# Side-chain changes in a minibinder against a Bacteroidia AAA ATPase

The target was ATPase AAA from Bacteroidia, possibly a single domain of the protein.

Target sequence: MAHGFNPVRSVERFSFGDRAACERLFYQAFRFVDRTCREVRPLPEYEQIIDWMTDTGGKGLILTGDCGRGKTTILTGVLPLLFMHCKGRVLAPIHADKLPGELVPYLKRWAYCVDEVGVESKVNNYGERYEGFQVLINEAERLLKPVFVSTNLDSEMMTRRYDKRTTDRVIRLCRAVRFAGESLRE

Starting binder: EDEEEEDDDDDEEDDDEEELKQLKNMKENLKEYLKTLDPNDDEEKDLKKFLQKIIKKIEKKKEKLEEDQ

Predicted complex (target, then binder):
Amino acid sequence: MAHGFNPVRSVERFSFGDRAACERLFYQAFRFVDRTCREVRPLPEYEQIIDWMTDTGGKGLILTGDCGRGKTTILTGVLPLLFMHCKGRVLAPIHADKLPGELVPYLKRWAYCVDEVGVESKVNNYGERYEGFQVLINEAERLLKPVFVSTNLDSEMMTRRYDKRTTDRVIRLCRAVRFAGESLRE
Amino acid sequence: EDEEEEDDDDDEEDDDEEELKQLKNMKENLKEYLKTLDPNDDEEKDLKKFLQKIIKKIEKKKEKLEEDQ
Repeated sequence: MAHGFNPVRSVERFSFGDRAACERLFYQAFRFVDRTCREVRPLPEYEQIIDWMTDTGGKGLILTGDCGRGKTTILTGVLPLLFMHCKGRVLAPIHADKLPGELVPYLKRWAYCVDEVGVESKVNNYGERYEGFQVLINEAERLLKPVFVSTNLDSEMMTRRYDKRTTDRVIRLCRAVRFAGESLRE
Repeated sequence: EDEEEEDDDDDEEDDDEEELKQLKNMKENLKEYLKTLDPNDDEEKDLKKFLQKIIKKIEKKKEKLEEDQ
């Protein structure tokens, strides 16, 4: 995009290697995390994440869809291993249900990794009630922190729960991967 | 492997303690899983190397956090 000189600070951009290396790393980490799956079948969703690993472009990930296979595994297991293996960084997953009690210390993390966004209660701070996820997204944008999210909410539901502004920010901060593979059929 | 020393004495003690707890849990899980791998299986041999490298990175990160003066 040629808009003249624009030295904008941005979220840190990562690469985990070329495509072949990223594919190998992904499946090695996945096999460790999901011990019950002796054969990890390639899925289009996994290919999208592997593509992201080659060059994040300064974006985190939002993993959506009704099928739960893989979203939590990737967010809470695979990504932390990859960041430790390749970058020496401690990615700390948190379940959204923990936000009401743990928001303030969690805000100090270098990146936010929140599993099951949408199931949590509002934060209650001396009678003031607010959405912890909205605070996290605002902080991530302000401080240029990577964001990783899994959710069963679609964009309409997320907008109803949090608001349009938050949804738009998540879409801008994250590359979306929708989990709708063949095992979706009940 | 000295390029990681700069990261900072800027941190608060609470943050270091939480990271150390996380690193400890991750390392324990990796070590327990390593015990289940068959050293004679070629696929599990490659996975073992991958996990051992992660453990080595964890140990290096823990040492750096503990050297916080």

All structures and effects on binding described here were computed rather than measured, and they may be mistaken.

## The first helix near target K108

The first mutant carried D15S, in the binder's first helix, where the aspartate had only grazed target K108. By the model, this mutant was more likely to bind than the starting design. The serine made an equally faint contact with target R109, so the contacts did not explain the gain. The mutant became the running best.

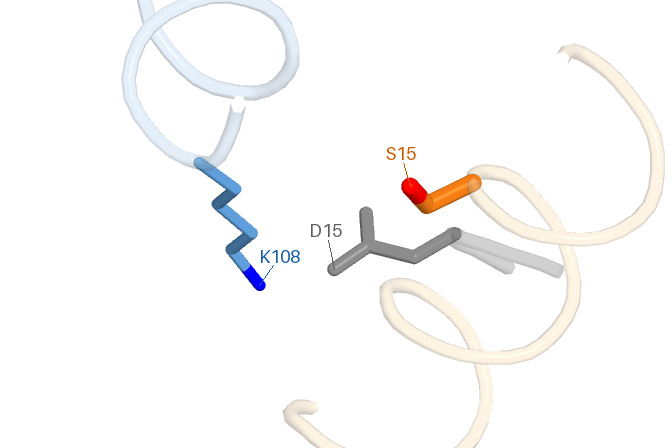
D15S beside target K108, with the old side chain in gray, the new one in orange and target residues in blue. In every panel, a dashed line is a polar contact in that particular model; the text goes by what most predictions agree on, which may be fewer bonds.

## The central patch and its neighbours

I54T altered the second helix, where the isoleucine had rested against target L81, M84 and H85. The model judged this mutant more likely to bind, and it replaced the running best. The threonine stayed against H85 and formed a hydrogen bond with it. Meanwhile, binder L23 reached target M84, and binder F50 gained contact with L81 and a backbone hydrogen bond to H85. Threonine is branched like isoleucine but smaller and polar, so it probably suited the histidine while letting its neighbours settle closer.

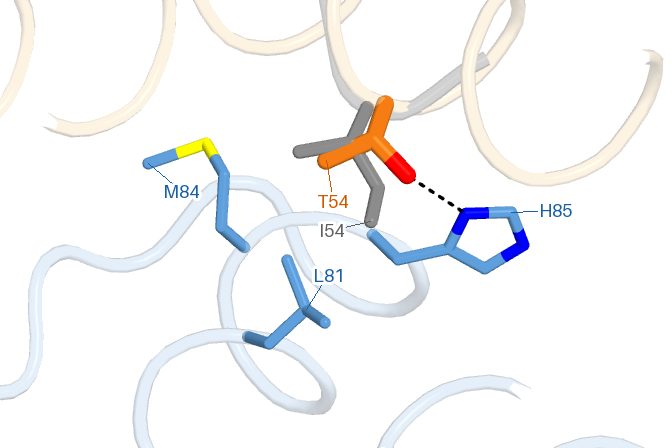
I54T with target L81, M84 and H85.

One turn along the same helix, I58F replaced an isoleucine that lay against target M84. Binding became far less likely in the model, and the change was dropped. The phenylalanine still touched M84, but binder L23 and M26 both lost hold of that residue, although binder L30 gained target L81. The larger, rigid ring may have crowded a methionine that both helices had shared.

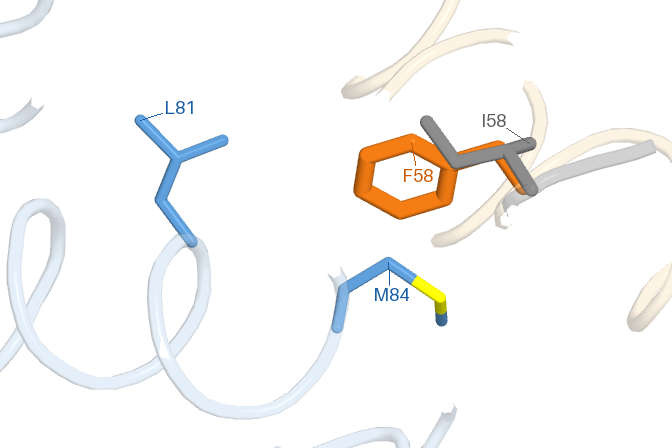
I58F with target L81 and M84.

The next mutant combined Y33F and F50V. In the first helix, Y33 had leaned on target F32 and R35; in the second, F50 had spanned target L25, Q28, A29, L81 and H85, with a backbone hydrogen bond to H85. This pair was far less likely to bind than the running best, by the model, and was discarded. The new phenylalanine at 33 kept both partners, whereas the valine merely brushed Q28 and H85, and binder K57 lost target M84. A valine too short to fill the space left by the ring was the likelier cause, though neither change was tested alone.

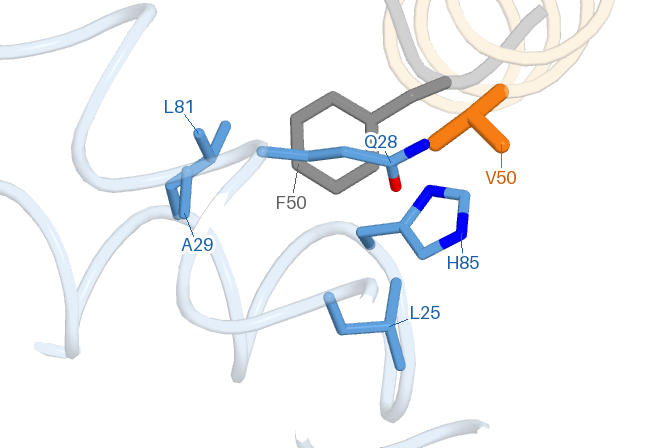
F50V with target L25, Q28, A29, L81 and H85.

## The margins of the interface

D46A removed a second-helix carboxylate that had been in only light contact with target Q28. The modelled likelihood of binding stayed about the same. Alanine touched Q28 just as lightly, suggesting that this side chain contributed little, and the running best kept its aspartate.

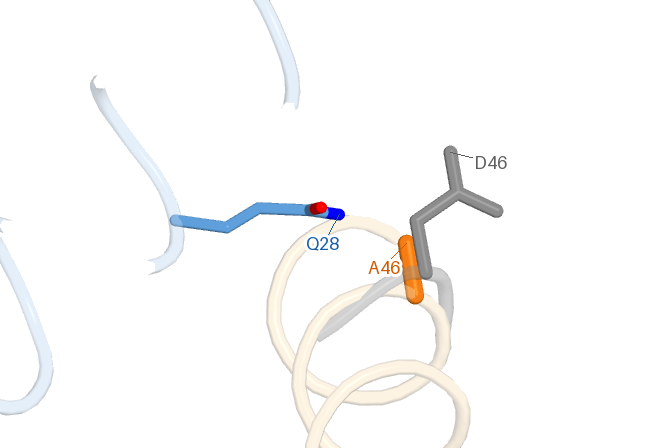
D46A with target Q28.

In the first helix, Q22F replaced a glutamine that had hydrogen-bonded to the backbone of target L91 and lain against A92. The model found the mutant about as likely to bind as the running best, and it was not retained. The ring settled against target P80, V90 and P93; elsewhere, binder N29 gained target F32 and binder K57 lost H85. The new nonpolar contacts apparently made up for the hydrogen bond and no more.

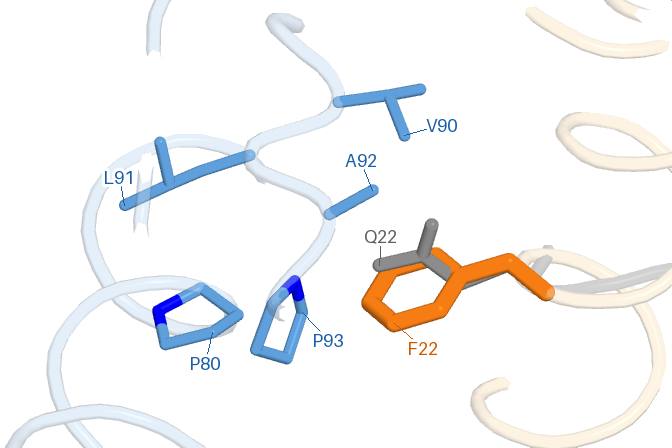
Q22F with target P80, V90, L91, A92 and P93.

E44D and K57R came together in the second helix. E44 had no lasting target contact in the running best, while K57 lay along target M84 and H85. By the model, the chance of binding was essentially unchanged, so neither was carried forward. The aspartate formed a salt bridge with target R31, and the arginine stayed against M84 while hydrogen-bonding to the backbone of H85 and C86. Both changes preserved charge, and the added polar bonds may have brought little because water competes for such partners.

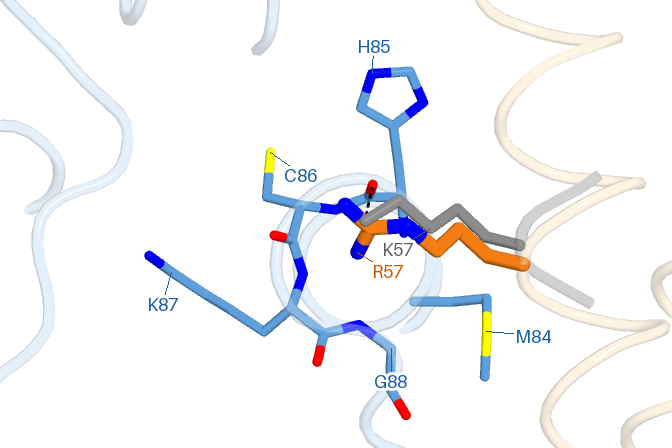
K57R with target M84, H85, C86, K87 and G88.

E18Q neutralised a first-helix glutamate that had skimmed target R109. It made no appreciable difference to the predicted likelihood of binding and was set aside. The glutamine skimmed R109 too, and the contact was probably too marginal for charge to matter.

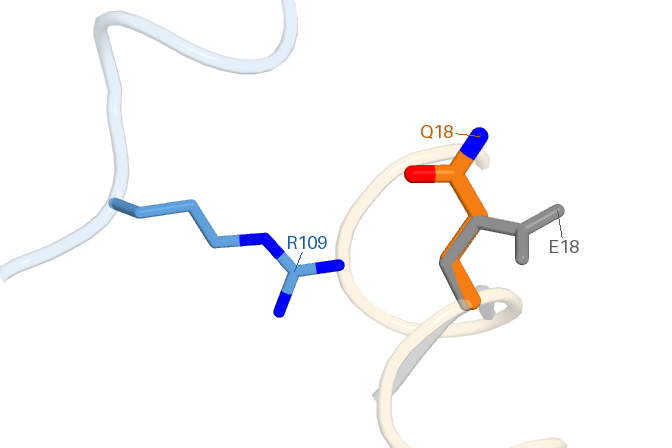
E18Q with target R109.

## Binder positions 33 and 57

Y33Q and K57N replaced the tyrosine resting on target F32 and R35 and the lysine running along target M84 and H85. The model rated this mutant far less likely to bind, and the running best stood. The glutamine still touched F32 and hydrogen-bonded to R35, while the asparagine bonded to the backbone of M84 and H85. Binder E43 gained a salt bridge with target R31, and binder N29 lost its backbone hydrogen bond to R35. The new polar bonds may have been poor compensation for an aromatic ring and a long, charged side chain, but the two effects could not be separated.

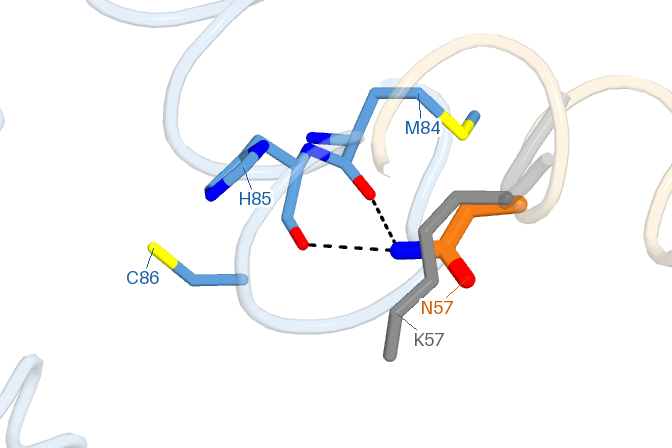
K57N with target M84, H85 and C86.

Another mutant paired Y33E with L51V. Both original residues had touched target F32, and the tyrosine had also touched R35. This mutant was less likely to bind, according to the model, and was not kept. Both new side chains still met F32, and salt bridges formed from the glutamate to R35 and from binder E43 to target R31. However, binder N29 lost its backbone bond to R35, and binder K57 lost target M84. Either change could have thinned the nonpolar cover over F32.

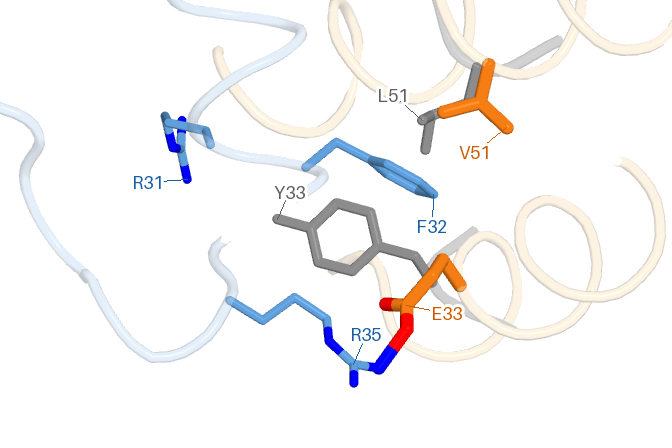
Y33E and L51V with target R31, F32 and R35.

K57Y changed only the lysine that lay along target M84 and H85. In the model, binding was far less likely, and the lysine was retained. The tyrosine touched M84 but not H85. Taken with the arginine and asparagine mutants, this suggested a preference for a long, flexible, positive side chain. Such a residue can lie across the methionine and reach the end of a target helix, where backbone carbonyls favour positive charge.

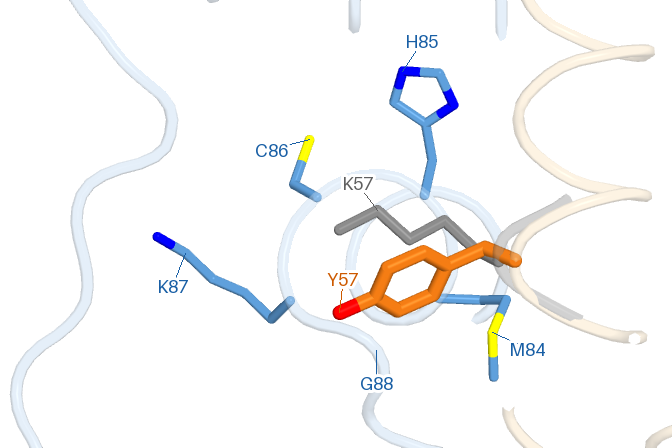
K57Y with target M84, H85, C86, K87 and G88.

## The binder's amino-terminal region

E12Y replaced a first-helix glutamate that had formed a salt bridge with target K108. The mutant was neither clearly more nor less likely to bind, by the model, and was not adopted. The tyrosine found no stable partner on the target, so the bridge had presumably been worth little.

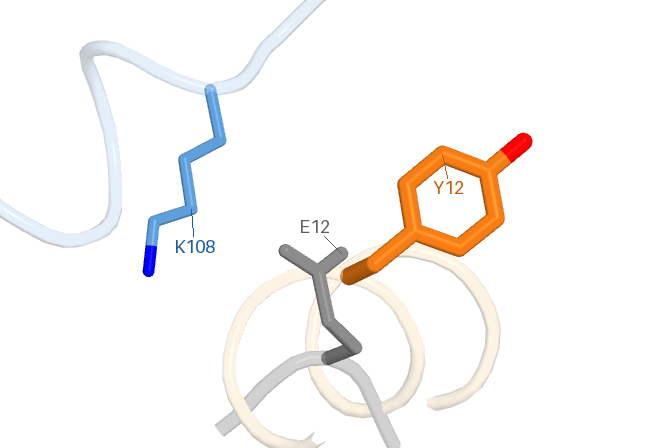
E12Y with target K108.

E12F replaced the same glutamate, again removing the partner of target K108. The predicted chance of binding hardly moved, and E12 stayed. Phenylalanine also made no persistent contact, consistent with a position outside the working interface.

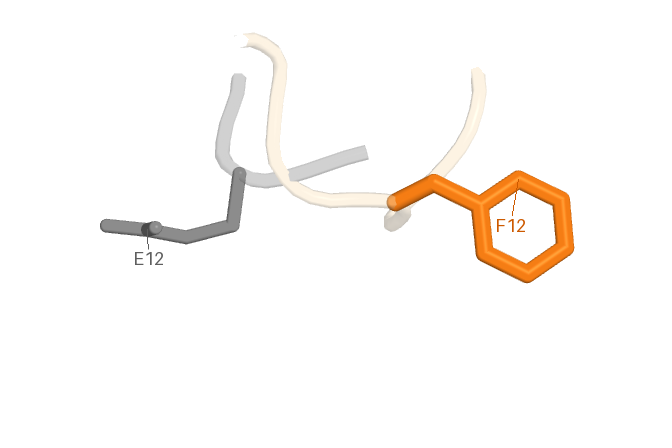
E12F, with the old binder laid onto the new pose and no target residue close enough to be drawn.

## Around target R31 and F32

N29D and L47M changed one residue in each helix. N29 had made a backbone hydrogen bond with target R35, and L47 had rested against target Q28. By the model, the pair made binding more likely, and both changes entered the running best. The aspartate only brushed F32 and R35, but the methionine extended across Q28, R31 and F32, and binder Y33 gained a hydrogen bond to R31. The longer, flexible methionine may have fitted this surface better, and the added negative charge may have suited the nearby arginines. Neither change could be credited alone.

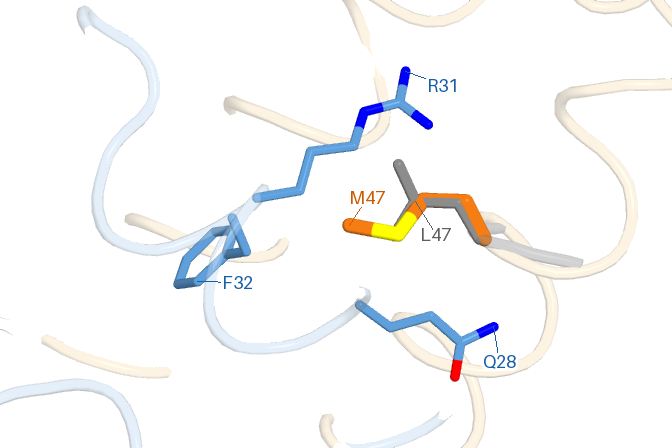
L47M with target Q28, R31 and F32.

## Along the first helix

Q22F was tried on this new running best, in which the glutamine still bonded to the backbone of target L91. The model gave it roughly the same likelihood of binding, and it was left out. The ring again met target P80, V90 and P93, and binder M26 gained target L81. However, binder Y33 lost its bond to R31 and binder M47 lost F32, so gains and losses seemed to cancel.

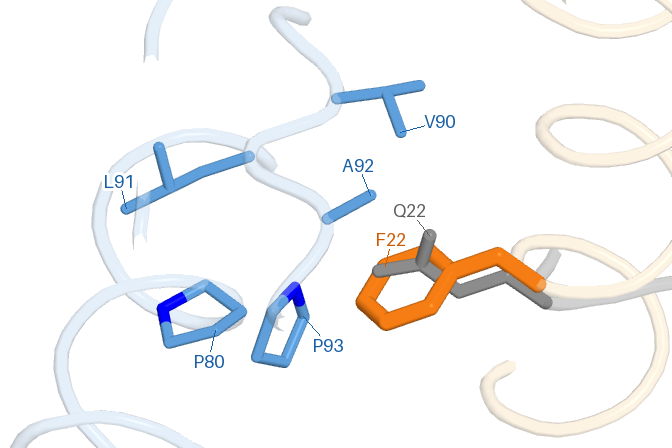
Q22F with target P80, V90, L91, A92 and P93.

E12Y was also repeated, now replacing a glutamate with no regular target contact. Binding was about as likely as before in the model, and the running best was unchanged. The tyrosine likewise stayed out of steady reach of the target, which probably explained the lack of effect.

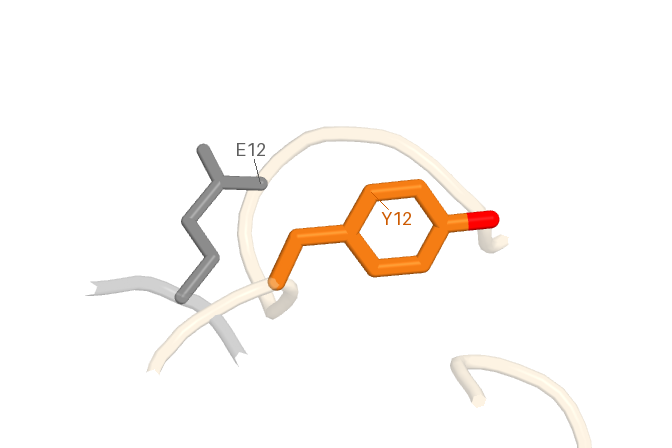
E12Y, with the old binder laid onto the new pose and no target residue close enough to be drawn.

## What the predictions favoured

The best design overall carried D15S, N29D, L47M and I54T. By the model, it was far more likely to bind than the starting design, and its interface was predicted with confidence.

Final binder: EDEEEEDDDDDEEDSDEEELKQLKNMKEDLKEYLKTLDPNDDEEKDMKKFLQKTIKKIEKKKEKLEEDQ

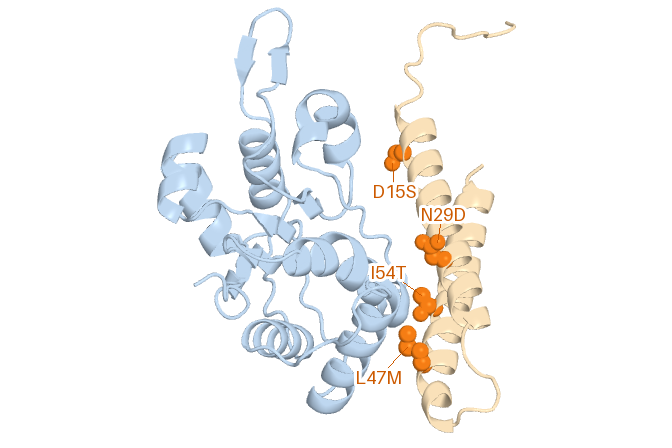
The whole final complex, with the target in pale blue, the binder in pale orange and side chains that differ from the start as orange spheres.

The predictions favoured a largely nonpolar interface reaching from target F32 to M84 and H85. At its centre, binder F50 spread a large ring across target L25, Q28, A29, L81 and H85, while the small, polar T54 hydrogen-bonded to H85. Target M84 was enclosed by binder L23, M26, K57, I58 and K61, and position 57 appeared to need a long, positive side chain. Target F32 was covered by binder L30, Y33, M47 and L51, with binder Y33 and E44 also engaging target R31. The support for Y33, M47, F50 and L51 came from paired changes and was correspondingly less certain.

The predictions argued against aromatic rings at binder positions 57 and 58 and, more tentatively, against shrinking F50 or exchanging the nonpolar cover of target F32 for polar bonds. The changes tried at binder positions 12, 18, 22 and 46 mattered little, and extra salt bridges did not by themselves signal better predicted binding.